Side-chain edits in a minibinder for an AsnC family transcriptional regulator

We start with a helical minibinder of 92 residues, modelled lying across the strands of its target, an AsnC family transcriptional regulator.

Target: MADAIVLITTQADKVSEAAKKIVEIPGVKDVYSVAGDVDLVAIVSADDFDDLSTIIPDGIAKVPGVAGTQTLMAFRTYSREDDLAAFDLGGD

Starting design: SKREMIDAIAEDIIEQLENPEEFEAELAQNGITPKMLLQALMAMFEQEGGSPVLEDLIEKLAEKFGLEDDLERMLEENPEEAKLWEEARRNQ

The predicted pose of the binder on its target:
């Protein structure tokens, strides 16, 4: 599982329009308006690294009004909910 | 859930801040400054209703990178967020 925080800059008059489209992209969990040097931040979750290439450069970056994206990857190995499933992961 | 995902991402970044020079280099590789990340995390904190894990991350990020004045200014400019922040700080 691959999670990411995506920082997004937009054209000044397109922030709200871009946010509405970005949040509809599969894999985008939510989008937040930022006060500062960037305009939006999105949180993204994918099962596969290849899916992030679909979500971010092929998805978010192509939304009309988006001028740039910068991505910070975060990898979680498991969550509290995954503790019960850890026995099924086997041990490689 | 979205809240568990956000908290898990925040905990991962908190661990990475144990090596702040390495973390800053990773941010820079992606075109992200610590200040940009702080701004994004503050937006998430406000809209998620004051997550204690996220508040802890924001404080640590500001401390490790000398952004305490920037953080204080952001809170002064956003009274609702400042209220959430003060409540989270008192309760830890």
């Amino acid at each position: 599982m691959a999670d990411a925080i995506v920082l997004i800059t937009t054209q000044a008059d397109k922030v709200s329009e871009a946010a509405k489209k970005i949040v509809e992209i599969p894999g985008v969990k939510d989008v937040y308006s930022v006060a500062g040097d960037v305009d939006l931040v999105a949180i993204v979750s994918a099962d596969d690294f290849d899916d992030l290439s679909t979500i971010i450069p092929d998805g978010i970056a192509k939304v009309p009004g988006v001028a740039g994206t910068q991505t910070l990857m975060a990898f979680r190995t498991y969550s509290r909910e995954d503790d019960l499933a850890a026995f099924d992961l086997g041990g490689d | 859930s979205k809240r568990e995902m956000i908290d898990a991402i925040a905990e991962d970044i908190i661990e990475q801040l144990e090596n702040p020079e390495e973390f800053e280099a990773e941010l820079a590789q992606n075109g992200i400054t610590p200040k940009m990340l702080l701004q994004a995390l503050m937006a998430m904190f406000e809209q998620e209703g004051g997550s204690p894990v996220l508040e802890d991350l924001i404080e640590k990020l500001a401390e490790k990178f000398g952004l305490e004045d920037d953080l204080e200014r952001m809170l002064e400019e956003n009274p609702e967020e400042a209220k959430l922040w003060e409540e989270a700080r008192r309760n830890q």

Every structure here is predicted, and every effect comes from a computed assessment of the interface, with nothing measured.

The binder's first helix lays M5, I6 and I9 over a patch that includes the target's I5 and I43. Its second helix and the following loop gather around the target's L72, while its third runs past the target's L7, V41, V34 and Y32. Each candidate is made from the best design so far, the incumbent, and compared with it. Edits always name binder residues.

1. We begin with I9R and Q47L. I9 rests against the target's D3, I5 and A74, and Q47 against its Y32. The pair is computed to be strongly unfavorable. No reliable pose emerges, so we can only infer a cause: arginine may bring too much length and charge to a largely nonpolar site.

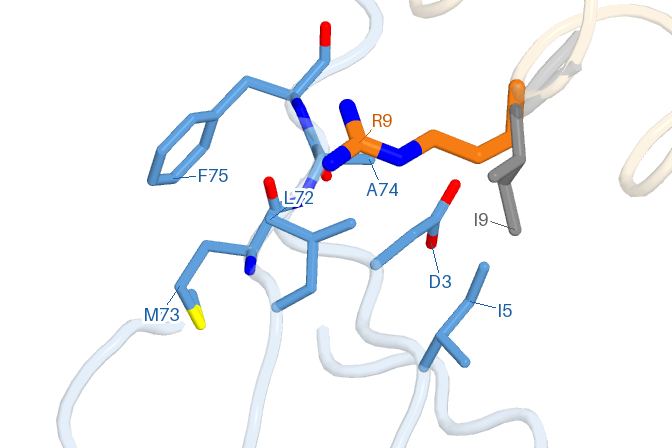
I9R is overlaid on the earlier pose, with the old side chain gray, the new one orange, and target residues including D3, I5 and A74 blue. Throughout, dashed lines are the polar contacts of just the one model drawn; a bond that most other predictions lack is treated as absent in the text.

2. Next come M5W and A40W. M5 lies among the target's D3, K29, I43 and S45, while A40 meets its V41. The computed effect is very unfavorable, and the binder cannot be placed with confidence. Either site may lack room for tryptophan.

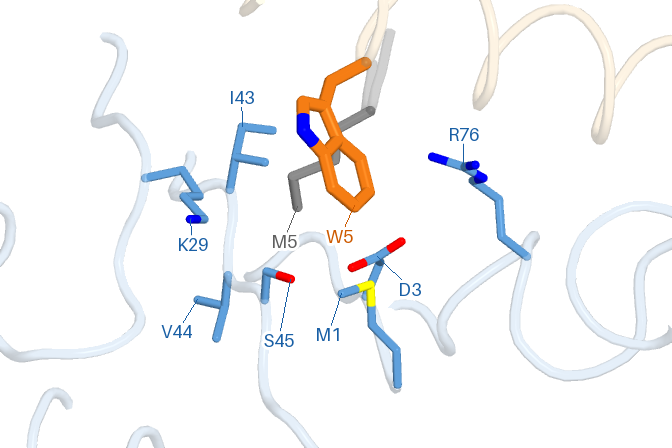
M5W is shown with the target's D3, K29, I43 and S45.

3. I6L changes a contact with the target's I43, and L27K one with its L72. Together they are computed to be highly unfavorable, leaving the pose uncertain. Setting a charge against leucine seems the likelier problem, although the subtler reshaping at position 6 could also matter.

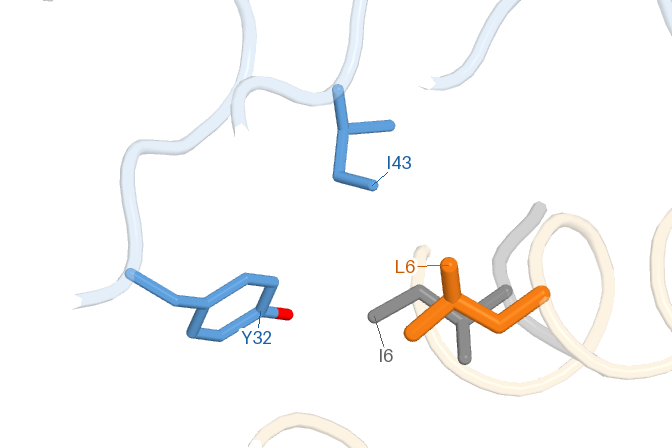
I6L appears beside the target's Y32 and I43.

4. Now take L41Y and A43T. L41 only grazes the target's I5, and A43 sits against its V34. This candidate is computed to be unfavorable. Y41 settles on the target's I5 and T43 adds its Y32, but the binder's I9 loses target D3 and its F23 loses target L72. Larger side chains may be nudging the other helices out of place.

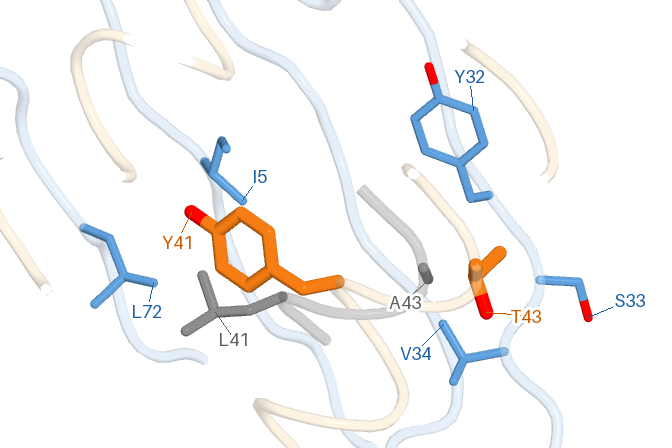
A43T and L41Y are shown with the target's I5, Y32, V34 and L72.

5. E4R and R89K alter residues with no lasting contact with the target. The computed effect is favorable, and both edits enter the incumbent. Neither new side chain engages steadily, so contacts do not explain the gain. Removing a negative charge may suit this acidic target.

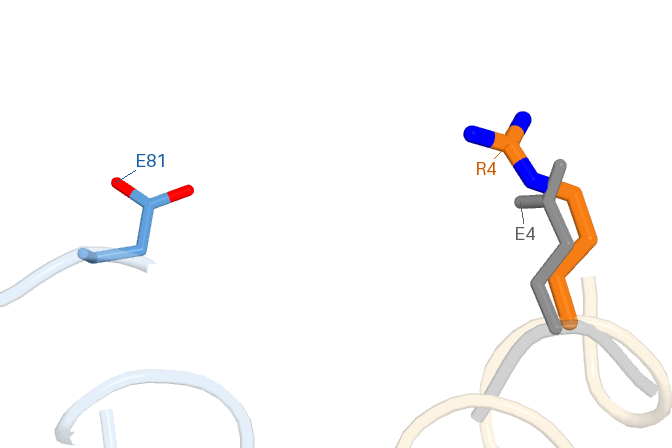
E4R is drawn with the target's E81.

6. With F23R and A43M, we change residues that touch the target's L72 and V34, respectively. The result is computed to be sharply unfavorable, with no dependable pose. Arginine probably disrupts the hydrophobic cluster around the target's L72, and methionine may crowd the space that alanine fits.

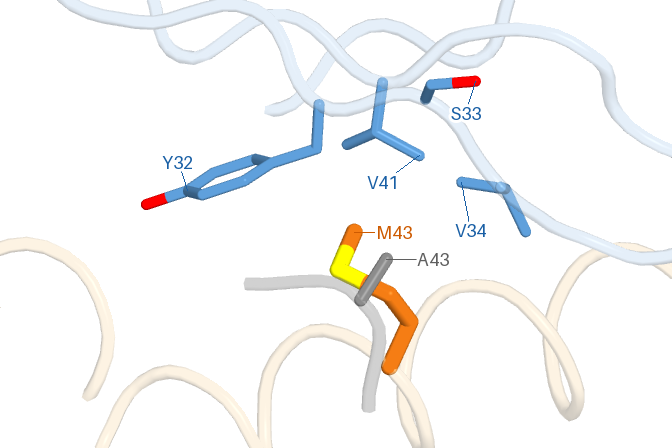
A43M appears with the target's Y32, V34 and V41.

7. Consider A8S and E26I. A8 leans on the target's R76, while E26 in the incumbent only brushes its L72, M73 and F75. Computed to be favorable, this pair is carried forward. S8 forms a hydrogen bond to the target's R76, and I26 just skims its L72. The new bond is a plausible reason, though losing another negative charge could contribute.

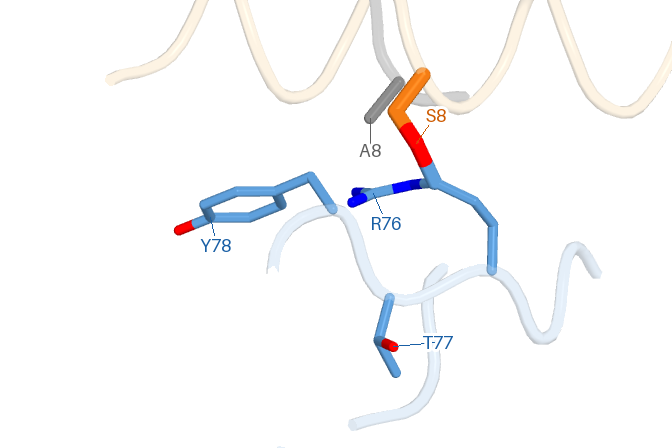
A8S is shown with the target's R76, T77 and Y78.

8. E55Y and E81A fall in the binder's fourth and sixth helices, where neither glutamate holds a target contact. They are computed to be favorable, and this candidate becomes the incumbent. The replacements make no steady contact either, so there is no direct explanation, though reduced charge repulsion is again possible.

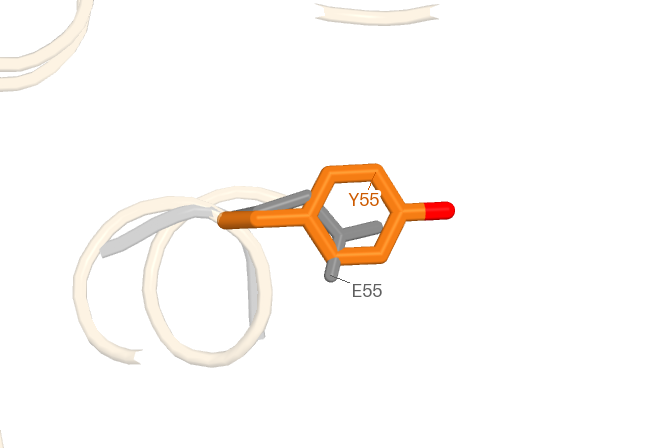
E55Y is shown with no target residue near enough to draw.

9. We turn to Q16V and A43N. Q16 lightly touches the target's M73, and A43 rests on its V34. The pair is computed to be strongly unfavorable, and the binder's placement is unresolved. Threonine, methionine and asparagine at position 43 all accompany losses, suggesting a preference for alanine, although none is tested alone.

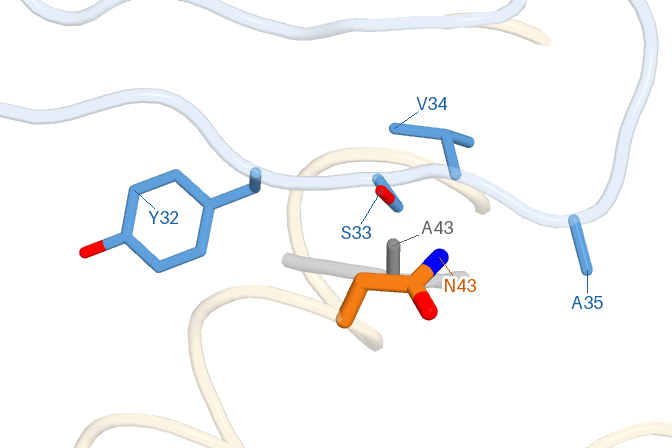
A43N appears alongside the target's Y32, S33, V34 and A35.

10. This candidate combines I32Y and Q39Y. I32, in a loop, contacts the target's L7, Q70 and L72; Q39 meets its G36 and D37, hydrogen bonding to the latter's backbone. The computed outcome is very unfavorable. Y32 gains hydrogen bonds to the target's T9, G68 and T69 but leaves its L72, and Y39 touches only its A35. The binder's K2 also loses packing against the target's D30 and I43, so the rings may shift the whole binder.

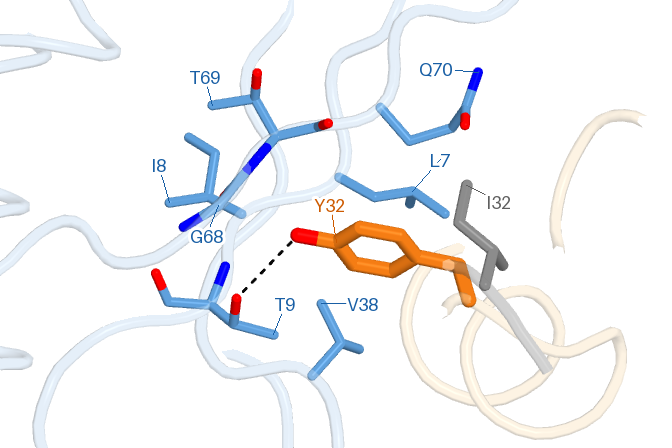
I32Y is drawn with the target's L7, T9, G68, T69 and Q70.

11. Here the edits are K2Y and I32L. K2 forms a salt bridge with the target's D30 and lies against its I43; I32 spans its L7, Q70 and L72. These edits are computed to be highly unfavorable. Y2 reaches only the target's K29, and L32 lets go of its L72. Losing the charge pair, isoleucine's shape, or both could account for this.

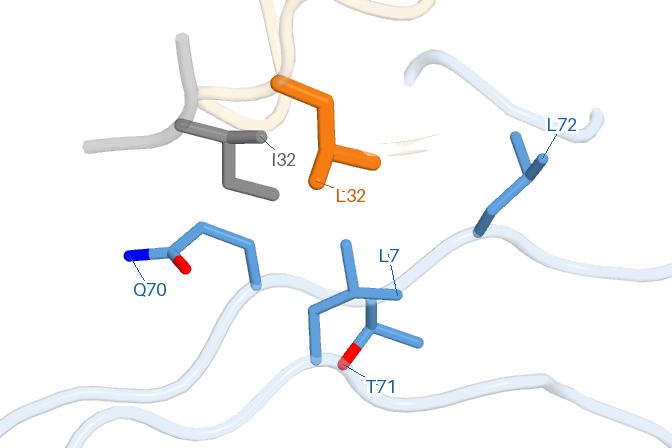
I32L is shown with the target's L7, Q70 and L72.

12. D12W and Q47K replace residues touching the target's A74 and Y32, respectively. The computed effect is about neutral, and the incumbent stays. W12 adds the target's L72 and M73 and a hydrogen bond to its F75 backbone. K47 adds a salt bridge to the target's D30 and a hydrogen bond to its V31 backbone. The binder's M44 loses target V41, however, which may offset these additions.

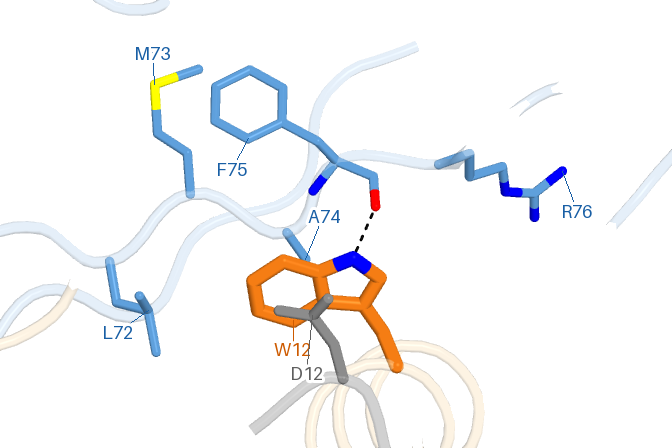
D12W appears with the target's L72, M73, A74 and F75.

13. Now we pair K2W with I9N. K2 engages the target's D30 and I43, and I9 its D3, I5 and A74. The combination is computed to be severely unfavorable, and no trustworthy pose results. The first helix probably suffers from giving up a salt bridge and a hydrophobic anchor together.

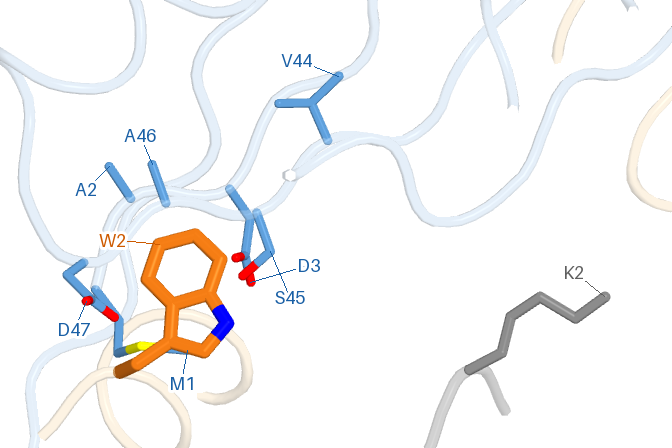
K2W is overlaid on the earlier pose near the target's D3, V44 and S45.

14. D12W returns, this time with Q39E. D12 touches the target's A74, and Q39 its G36 and D37. The design is computed to be essentially unchanged, so neither edit is kept. W12 spreads from the target's L72 to its F75. E39 retains the backbone hydrogen bond to the target's D37 but brings like charges together. Gain and cost may cancel, or both may be small.

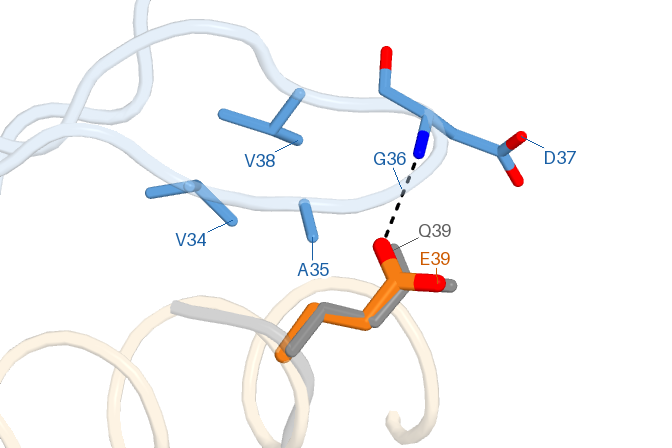
Q39E is shown with the target's V34 through V38.

15. R4A and E46V change residues without a stable target contact. Their computed effect is roughly neutral, and the incumbent stands. Neither replacement gains a steady contact. Arginine itself therefore seems dispensable at position 4, and the earlier gain may reflect the removal of glutamate or the accompanying R89K.

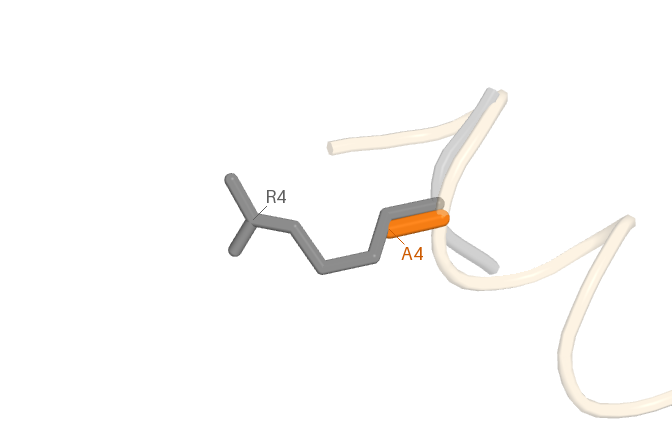
R4A is shown without any target residue close enough to include.

16. Take L27V and Q39W. L27 presses on the target's L72, and Q39 hydrogen bonds to its D37 backbone. This pair is computed to be strongly unfavorable. V27 scarcely reaches the target's L72, while W39 lies on its A35 and G36 without the hydrogen bond. The binder's K2 and M5 also lose some packing. Valine may be too short, and tryptophan too bulky.

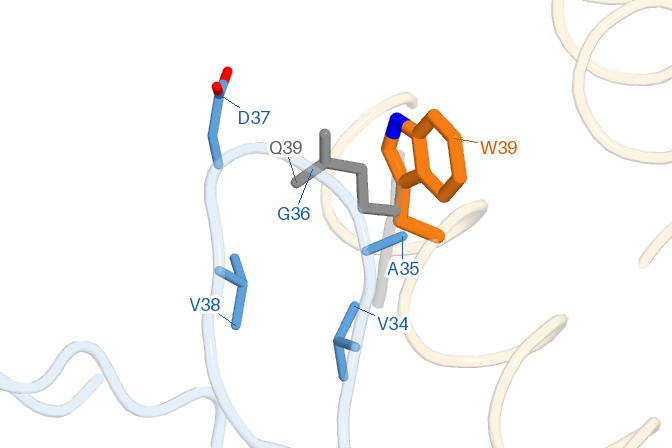
Q39W appears with the target's A35, G36 and D37.

17. I9R and Q47L are now applied to the current incumbent, where I9 still meets the target's D3, I5 and A74, and Q47 its Y32. Again they are computed to be very unfavorable, with no reliable pose. Since lysine is tolerated at position 47 and I9N also accompanies a large loss, suspicion falls mainly on I9R.

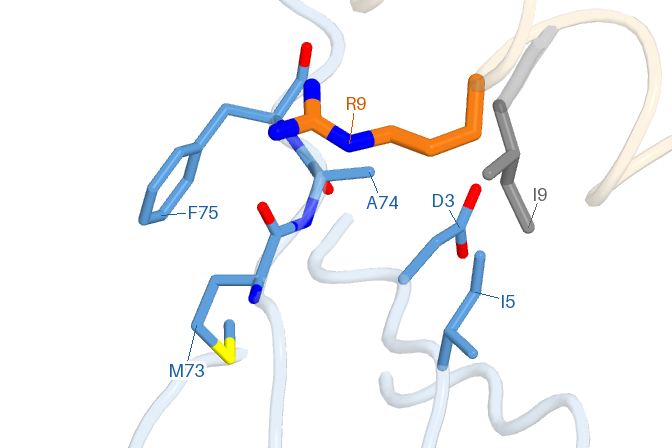
I9R is overlaid on the earlier pose with the target's D3, I5 and A74.

The best design is candidate 8, carrying E4R, A8S, E26I, E55Y, E81A and R89K. It is computed to be far more favorable than the start, with a confidently predicted interface.

Final design: SKRRMIDSIAEDIIEQLENPEEFEAILAQNGITPKMLLQALMAMFEQEGGSPVLYDLIEKLAEKFGLEDDLERMLEENPEAAKLWEEAKRNQ

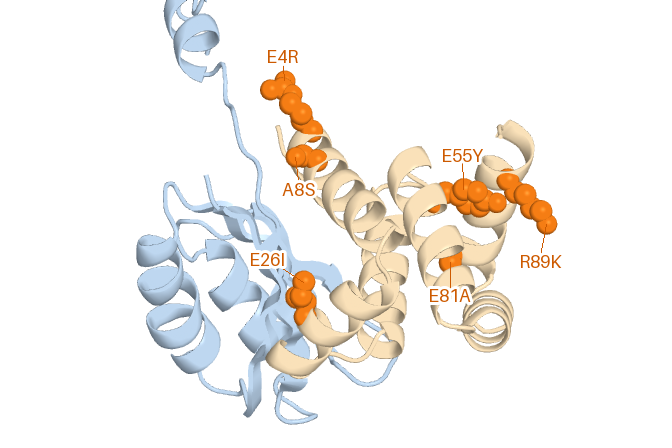
The final complex shows the target in pale blue and the binder in pale orange, with side chains changed from the start as orange spheres.

So what does this target want? The predictions favor closely fitting hydrophobic side chains across its strands: the binder's M5, I6, I9 and M44 over the target's I5 and I43 patch, and the binder's F23, L27, I32 and L37 around target L72. Alanine appears to suit binder positions 40 and 43, facing the target's V41 and V34.

Around that core, they favor lysine at position 2 for the target's D30, serine at 8 for its R76, and a glutamine-sized hydrogen bonding group at 39 for its D37 backbone. Fewer glutamates away from the interface may help too, though not every removal pays. They argue against charged or polar residues at 9, 23 and 27, added bulk at 5, 40 and 43, and aromatic rings at 2, 32 and 39. Because the edits come in pairs, each of these preferences remains an inference. Extra contacts bring no predicted benefit in these candidates when established packing is lost elsewhere.